# Tuning an antibody Fv against a Streptomyces flavin reductase

The target was a flavin reductase from Streptomyces, and the binder was an antibody Fv.

Target sequence: MAGIVTAGQHGQHGPQAGARSGRADESSFRRAMGTFGTGVAVVTTTGPGGPYATTVNSLTSVSLEPPLLLVCLKKGARTAAAVSAAGAFTVSVLSAGQAGTAARLAASGRPSGERALEGIPHRPGWHGIPVLSGSLSHFGCRVERELPGGDHTIFLGRVHELGTAPDDEPLLYYRGQFARLG

Starting Fv: VH: QVQLVQSGAEVKKPGASVKVSCRASGYDFTNQGISWVRQAPGQGLEWMGWINMLDGFTDYSQKLQGRVTMTTDTSTNTVYMELRTLQSDDTAVYYCARWAIFELLYSYNYDMDVWGQGTTVTVSS VL: DVVMTQSPLSLPVTLGQPASISCRSSQSLVDEDGDIVLNWFQQGPGQSPRRLIYKASNRASGVPDRFSGSGSGTDFTLKISRVEAEDVGVYYCMQLVQQPYTFGGGTKVEIK

Predicted complex (target, then binder):
């Protein structure tokens, strides 16, 4: 839940004297973390019941040697279970024109199974795992390690294949909203 | 403050169409969706469909497929819901409500958190 | 379609006493992300609905702490720990896991 952001109050009182400092409750955490602009990506994998896909903004690079990245997927998510079971996943980094795809693959009630990517252009990538067409780049990964991260699982991926597309603008995420380079 | 303000009551004859407006204010209209819900007299609530402001995608309940169209006018921050081939059992109060387009880490849950005041549509001979 | 069944249909209550409303779904309301996507709404007389609870147990902003939601799988409960006069109206559960999104039939809460 992204909280409604209001102008900061100065000179607040309570357990601390600093303005806008406080406890790390969910609303405050969401608001503070939302100031960190990110790209947007889709994690895909395969498994029984068809392809699995979900939108994330939790992508980060980890290492050049070996080439490692990570993504964070919510515990209990079907895509998280499928990535764990497959031991492999693909990350497709989205372009600005893919905001609708990003929203769809993040939505509750989205189609599942063989229809999960219906109407979303894609092709088979490393180990047959879908790569979304029109993405800025993609990374075909083997799961190197799974780490607990509270209500998420951190998937450390070793990159075995990658590609980039011609220049296009990135899809961005800032303060709980999609954005574009200005 | 966030508000959804709907157009006024309508009286229609069977076979006609109605177009109800829902004007949004107090937030970035183009970053959210709008859902429509109706309530026949003395009855419960029925979801009709929604429109995604990011790409204009619409998705309608199967019951209403072919009779309903939702559109936007971003210059006035307004969503329109048009229901065609009206019958007497389309008599209802029609509500618009804000809708979550997506939920990523650090998103606020917008699933019908703000509702319009309702528009009464009466279909009678 | 996911069928949502509420009980009771009518719930006369005494001010200051607890109240409990049941909602049952014809299938699991757990979505692709592992969330339980079940919302509760209250509609006061002559008013638009307002959201009370989202994702089964999360209280919406501005909703008094006497309201709580619980449940899992297919069985859900809205509780009011101490009913106040402003709590009259019709309460609806709604699933948001599978289109068409569907509401329960409603529970009318009245003061005795």
């Amino acid at each position: 839940m992204a909280g409604i952001v209001t102008a900061g109050q100065h000179g607040q009182h309570g357990p601390q004297a600093g303005a806008r400092s406080g406890r790390a409750d969910e609303s405050s955490f969401r608001r503070a973390m939302g100031t960190f602009g990110t790209g947007v990506a889709v994690v895909t994998t395969t498994g029984p019941g068809g392809p699995y896909a979900t939108t994330v903004n939790s992508l980060t690079s980890v290492s050049l040697e070996p080439p490692l990245l990570l993504v964070c997927l919510k515990k209990g998510a079907r895509t998280a279970a499928a990535v764990s079971a497959a031991g492999a996943f693909t990350v497709s980094v989205l372009s600005a024109g893919q905001a609708g795809t990003a929203a769809r693959l993040a939505a509750s009630g989205r189609p599942s199974g063989e229809r999960a990517l219906e109407g979303i252009p894609h092709r088979p990538g490393w180990h047959g795992i879908p790569v979304l067409s029109g993405s800025l780049s993609h990374f075909g990964c083997r799961v190197e390690r799974e780490l607990p991260g509270g209500d998420h699982t951190i998937f450390l991926g070793r990159v075995h294949e990658l590609g980039t597309a011609p220049d296009d603008e990135p899809l961005l995420y800032y303060r709980g909203q999609f954005a574009r380079l200005g | 403050q966030v508000q959804l303000v709907q157009s006024g009551a309508e009286v229609k004859k069977p076979g006609a169409s109605v177009k109800v407006s829902c004007r949004a204010s107090g937030y970035d209209f183009t970053n959210q969706g709008i859902s429509w819900v109706r309530q026949a007299p003395g009855q419960g609530l029925e979801w009709m469909g929604w429109i995604n402001m990011l790409d204009g995608f619409t998705d309608y309940s199967q019951k209403l497929q072919g009779r309903v169209t939702m559109t936007t006018d971003t210059s006035t921050n307004t969503v329109y819901m048009e229901l065609r081939t009206l019958q007497s059992d389309d008599t209802a109060v029609y509500y618009c409500a804000r809708w979550a387009i997506f939920e990523l880490l650090y998103s606020y849950n917008y699933d019908m958190d703000v509702w319009g005041q309702g528009t009464t549509v009466t279909v009678s001979s | 379609d996911v069928v949502m069944t509420q009980s009771p249909l009518s719930l006369p209550v005494t001010l200051g006493q607890p109240a409990s409303i049941s909602c049952r779904s014809s299938q699991s309301l757990v979505d692709e992300d592992g969330d339980i996507v079940l919302n509760w709404f209250q509609q006061g007389p002559g008013q638009s609905p307002r959201r009370l609870i989202y994702k089964a147990s999360n209280r919406a902003s501005g909703v008094p702490d006497r309201f709580s939601g619980s449940g899992s799988g297919t069985d859900f409960t809205l509780k009011i720990s101490r009913v106040e006069a402003e709590d009259v109206g019709v309460y609806y559960c709604m699933q948001l896991v599978q289109q068409p999104y569907t509401f329960g039939g409603g529970t009318k809460v009245e003061i005795k």

Numbering runs sequentially along each chain. H: and L: mark the binder's heavy and light chains, and unprefixed residues are the target's.

The site combined hydrophobic residues (F29, V56, A103, A106, Y173, F178), initially met by the heavy chain, with basic and polar ones (K74, R78, S108, R110) facing CDR-L1. Nothing was measured: all structures and binding effects came from a model.

## 1. L:V37I

In CDR-L1, L:V37 rested against S108. Set against the starting design, L:V37I was predicted to bind less well. Isoleucine still met S108, but the pose shifted, suggesting little room for an extra carbon. The starting design remained the current lead.

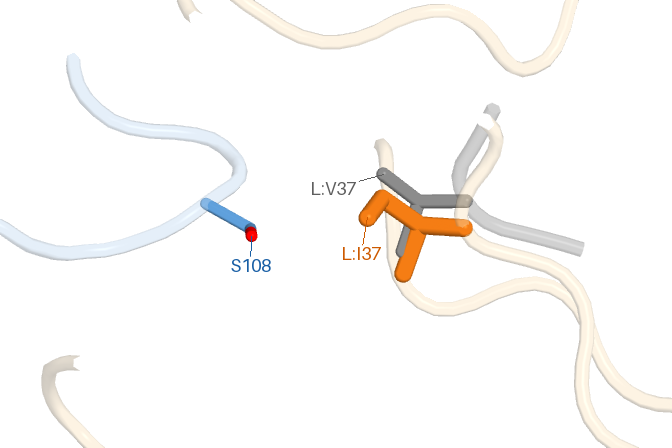
L:V37I beside S108, with the old side chain gray, the new one orange and target residues blue. Each close-up shows one of several predicted models, with close polar atoms joined by dashes; only those that persist from model to model count as bonds in the text.

## 2. H:N31G/H:N52A

H:N31 in CDR-H1 lay against Q177 and hydrogen-bonded to the F178 backbone, while H:N52 in CDR-H2 grazed A103. Predicted affinity improved, and this variant became the current lead.

H:G31 bonded to F178 through its own backbone, and H:A52 made no lasting contact. H:Q32 took over at Q177, and CDR-H3 added contacts with N57 and Y173. Smaller residues may have let the loops settle closer, though neither mutation was tested alone.

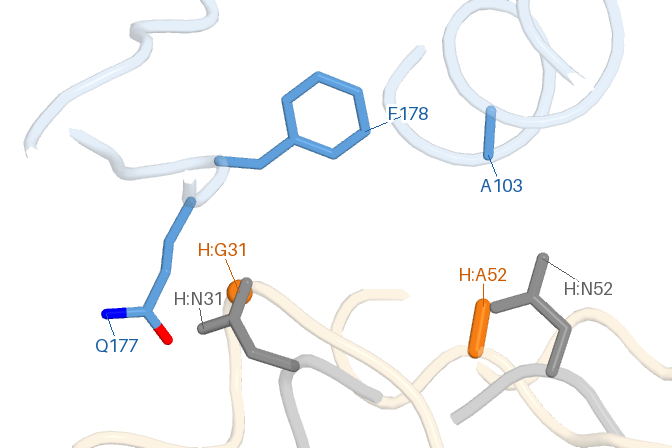
H:N31G/H:N52A with A103, Q177 and F178.

## 3. H:F102L/H:E103D/H:S107N

In CDR-H3, H:F102 packed against A103, A106 and F178, H:E103 had no stable partner, and H:S107 hydrogen-bonded to R30 and Y173. Per the model, the trio probably boosted affinity, and it was carried forward.

H:D103 formed a salt bridge with R30, while H:L102 only brushed Y173 and G176, and H:N107 brushed K74. The pose shifted, costing CDR-H3 contacts with M33, V56 and N57 but engaging CDR-H2: H:W50 packed against R104, H:D59 formed a salt bridge with it, and H:D55 bonded to the A99 backbone. This new seating may have mattered more than any single side chain.

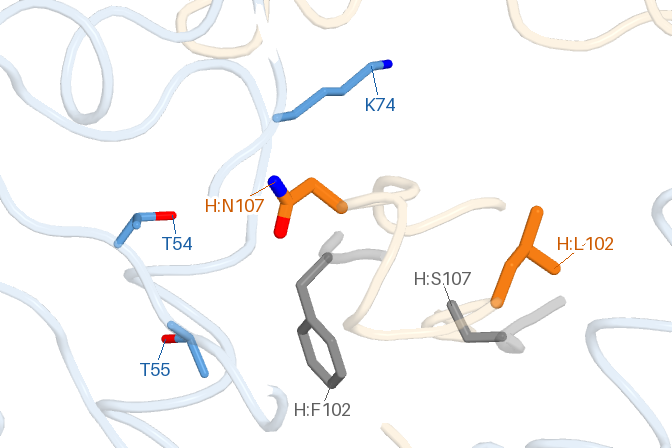
H:F102L and H:S107N near T54, T55 and K74, with the old binder laid onto the new pose.

## 4. H:L105I/H:N109T

In CDR-H3, the H:L105 backbone hydrogen-bonded to H152, and H:N109 bonded to S108. The variant showed essentially unchanged predicted binding and was not kept. Isoleucine preserved the backbone bond, threonine lost S108, and H:F57 picked up I120. The S108 bond was either dispensable or compensated for.

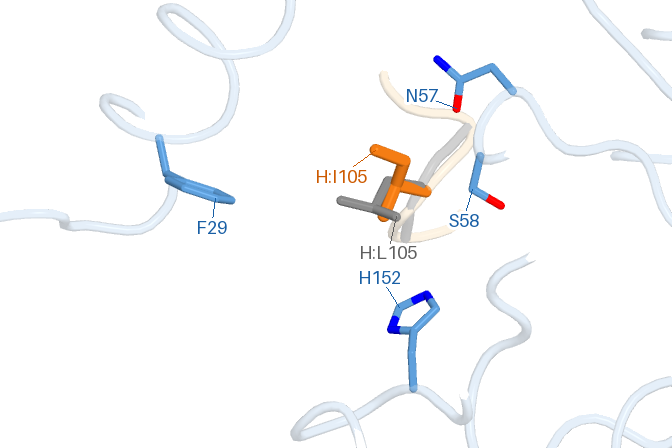
H:L105I with F29, N57, S58 and H152.

## 5. H:N109S

This mutation shortened H:N109, the same partner of S108. Carrying it, the binder was predicted to bind more weakly than the current lead. Serine kept the hydrogen bond, and H:Y110 gained one to the A103 backbone, but H:W50 lost its packing on R104. That loss may have contributed, although the local contacts did not explain the decline.

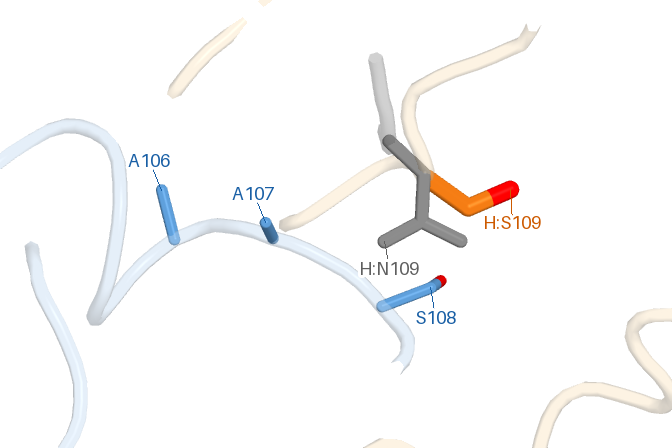
H:N109S with A106, A107 and S108.

## 6. L:V37F

In the current lead, L:V37 only skimmed S108. The L:V37F variant's predicted binding was far inferior. The ring packed against S108, but the pose moved: L:E32 lost its packing on R110, and L:L96 lost its backbone bond to G109. Both enlargements here had shifted the binder, and the bulkier cost more, suggesting a tight space.

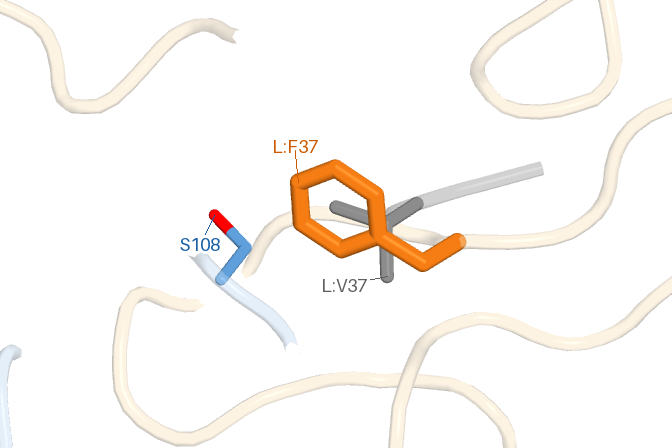
L:V37F beside S108.

## 7. H:L105K/L:E32S

H:L105 bonded to H152 through its backbone. L:E32 in CDR-L1 packed against R78 and R110 and hydrogen-bonded to the backbones of R78, G109 and R110. Predicted affinity fell sharply.

H:K105 retained the H152 bond, and L:S32 held R78 but lost G109 and R110. Serine may have been too short, or lysine unwelcome at an already basic site; the pair could not separate these explanations.

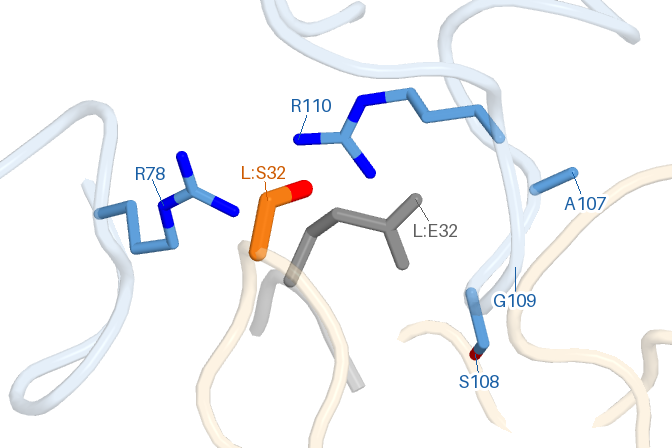
L:E32S with R78 and the A107–R110 stretch.

## 8. H:D55A

H:D55 in CDR-H2 sat against A99 and hydrogen-bonded to the backbones of A99 and G100. According to the model, alanine probably lowered affinity greatly. It merely grazed G100, while H:W50 lost A103 and R104, and H:Q32 lost Q177. A carboxylate can accept hydrogen bonds from backbone amides near the start of a helix, and this one likely anchored the loop.

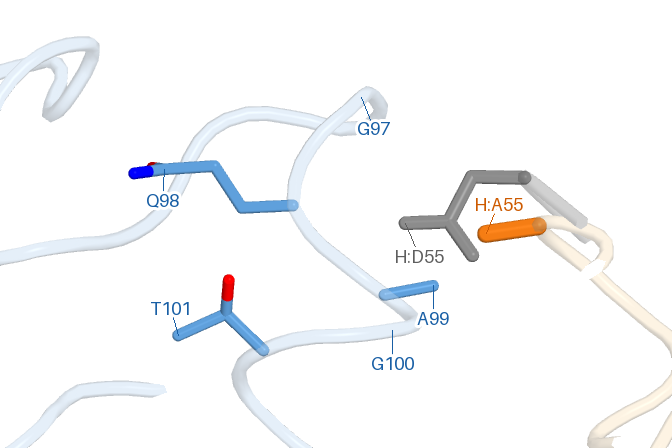
H:D55A with the G97–T101 stretch.

## 9. H:L54F

Next door, H:L54 packed against A99. The H:L54F variant showed reduced predicted binding. Phenylalanine kept A99 and reached L171, F178, A179 and R180, yet H:Q32 lost Q177 and H:W50 lost A103. The ring may have gained its contacts by displacing its neighbors.

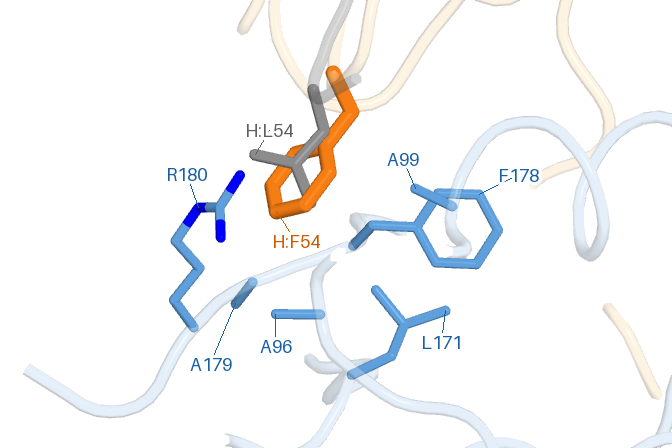
H:L54F with A99, L171 and F178–R180.

## 10. L:Q99Y

L:Q99 in CDR-L3 made only glancing contact with G109. With tyrosine there, the binder was predicted to bind better, and it became the current lead. The new ring packed against P111. Aromatic faces pair well with proline rings, which plausibly explained a gain that came without other contact changes.

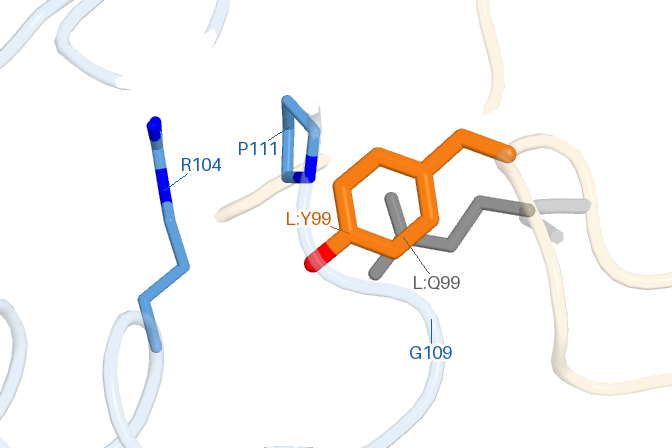
L:Q99Y with R104, G109 and P111.

## 11. H:D55G/H:N107L/L:L96R

H:D55 held the A99 and G100 backbones, H:N107 brushed K74, and L:L96 in CDR-L3 shared a backbone bond with G109. Against the current lead, this variant's modelled binding was inferior.

H:L107 packed against A106, and L:R96 kept the G109 bond, but H:G55 had no lasting contact. Losing the aspartate was the likeliest cause, given H:D55A. A new backbone bond between H:L54 and G100 may have softened the loss.

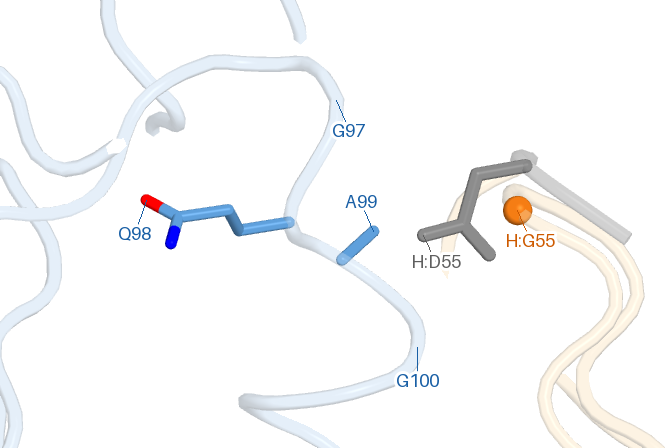
H:D55G with the G97–G100 stretch.

## 12. H:Y106N

H:Y106 in CDR-H3 lay against F29, R30 and H152. Predicted affinity diminished with asparagine. It only skimmed R30, K74, D151 and H152, and H:Y108 also lost R30. A small amide probably could not replace the broad surface of the ring.

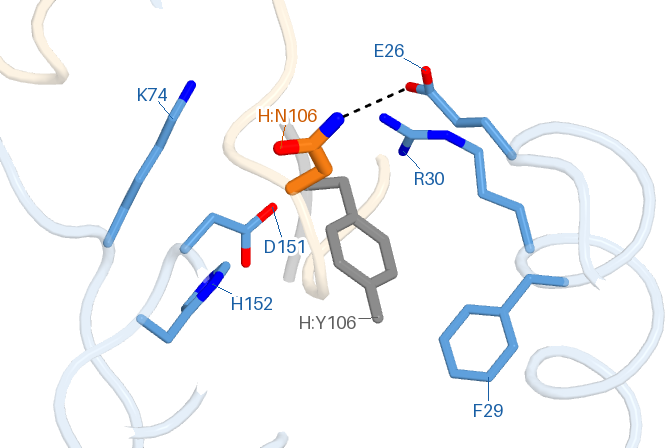
H:Y106N with F29, R30, K74, D151 and H152.

## 13. H:Y108S/L:L96T

H:Y108 in CDR-H3 packed against R30, and L:L96 bonded to G109 backbone to backbone. Per the model, the pair probably did not alter affinity, so the current lead stayed. H:S108 hydrogen-bonded to R30, while L:T96 kept G109 and added bonds to the target's S108. These may have offset lost packing, including that of H:Y106 on F29.

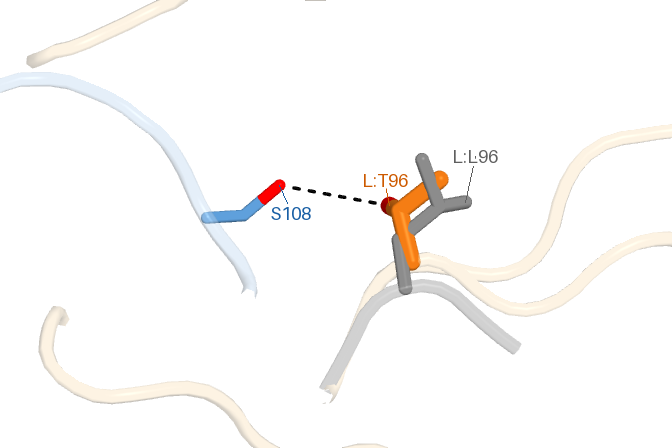
L:L96T beside the target's S108.

## 14. H:I101V

H:I101 in CDR-H3 packed against A106 and F178, with its backbone bonded to Y173. The valine variant showed about the same predicted binding and was not adopted. It kept those contacts and added A103, suggesting that either branched hydrophobic residue sufficed.

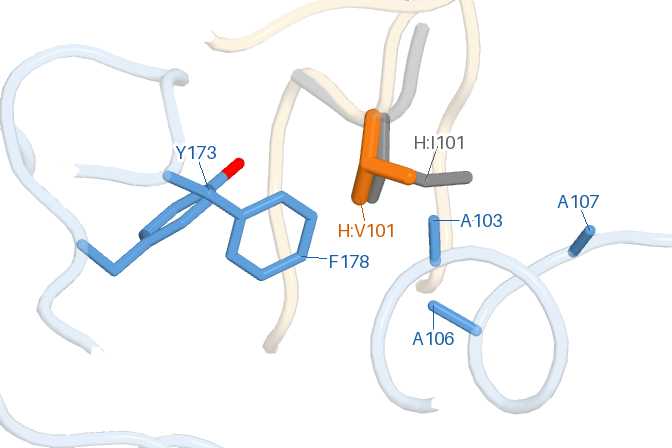
H:I101V with A103, A106, Y173 and F178.

## 15. H:D59W/L:Y99L

H:D59 in CDR-H2 formed a salt bridge with R104, and L:Y99 rested on P111. Carrying both mutations, the binder was severely impaired in predicted binding. Both new residues packed against P111, but the salt bridge vanished, along with the contacts of H:W50 on R104 and H:I101 on A106. Abandoning R104 was a plausible cause, though losing the tyrosine could also have contributed.

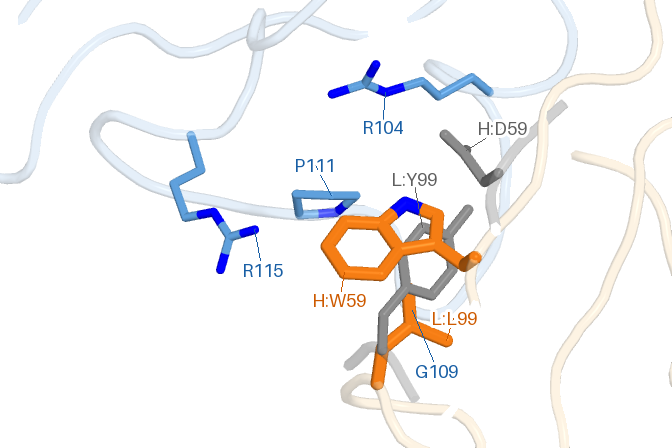
H:D59W/L:Y99L with R104, G109, P111 and R115.

## 16. H:L102F/H:Y108D/L:I36T

The H:L102 backbone bonded to Y173, H:Y108 lay against R30, and L:I36 in CDR-L1 had no stable target contact. Predicted binding was indistinguishable from that of the current lead, which was retained.

H:F102 kept the backbone bond, and L:T36 stayed uninvolved. H:D108 formed a salt bridge with R30 but sat near the acidic E26, so attraction and repulsion may have cancelled.

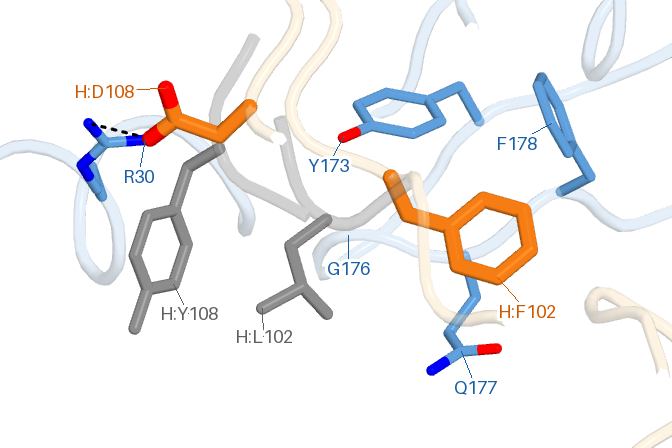
H:L102F/H:Y108D with R30, Y173 and G176–F178.

## 17. H:G33V/L:E32Q

H:G33 in CDR-H1 had no lasting contact. L:E32 packed against R78, R110 and S112, with a salt bridge to R78 and a hydrogen bond to S112. Predicted affinity improved, and both mutations were kept.

H:V33 lightly touched A103. L:Q32 gave up the salt bridge and S112, but kept its packing on both arginines and its backbone bond to R78, and bonded to the R110 backbone. Elsewhere, H:L104 regained V56, while H:I101 lost A106 and Y173. Reach may have mattered more than charge at L:32, although neither mutation could be credited alone.

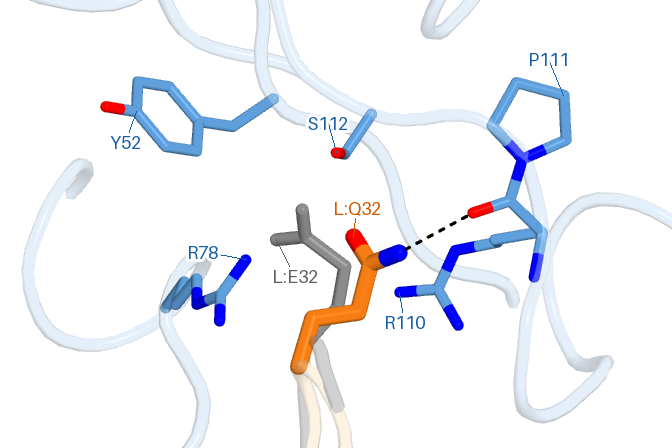
L:E32Q with R78 and R110–S112.

## The resulting design

The best design combined H:N31G/H:G33V/H:N52A/H:F102L/H:E103D/H:S107N with L:E32Q/L:Q99Y. It was predicted to bind far better than the starting Fv, with a confidently modelled interface.

Final Fv: VH: QVQLVQSGAEVKKPGASVKVSCRASGYDFTGQVISWVRQAPGQGLEWMGWIAMLDGFTDYSQKLQGRVTMTTDTSTNTVYMELRTLQSDDTAVYYCARWAILDLLYNYNYDMDVWGQGTTVTVSS VL: DVVMTQSPLSLPVTLGQPASISCRSSQSLVDQDGDIVLNWFQQGPGQSPRRLIYKASNRASGVPDRFSGSGSGTDFTLKISRVEAEDVGVYYCMQLVQYPYTFGGGTKVEIK

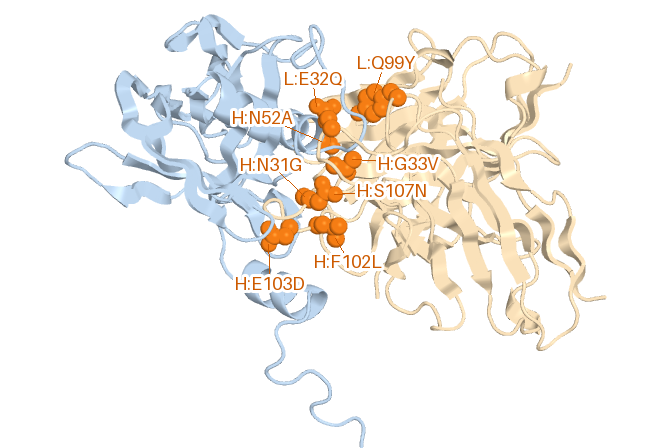
The final complex, with the target pale blue, the binder pale orange and side chains that differ from the start as orange spheres.

## What the target wants

On the heavy chain, the predictions favored aspartate at H:55 for the A99 and G100 backbones, leucine beside it at H:54, and tyrosine at H:106 against F29, R30 and H152. R104 appeared best served by the ring of H:W50 and the acid of H:D59. Glycine at H:31 sufficed for the backbone bond to F178. H:L104, never varied, supplied hydrophobic packing around V56 and Y173.

On the light chain, they favored a compact valine at L:37, an aromatic ring at L:99 over P111, and probably a long polar side chain at L:32 spanning R78 and R110. The untested L:D33 and L:D35 maintained salt bridges with R110 and K74.

The predictions disfavored added bulk at L:37 or H:54, shrinking H:55 or H:106, and serine at H:109. Combinations that removed the acid at H:59, or paired lysine at H:105 with serine at L:32, also fared poorly. New contacts tended to help when the existing hold on A99, G100, R104 and the S108–P111 loop survived.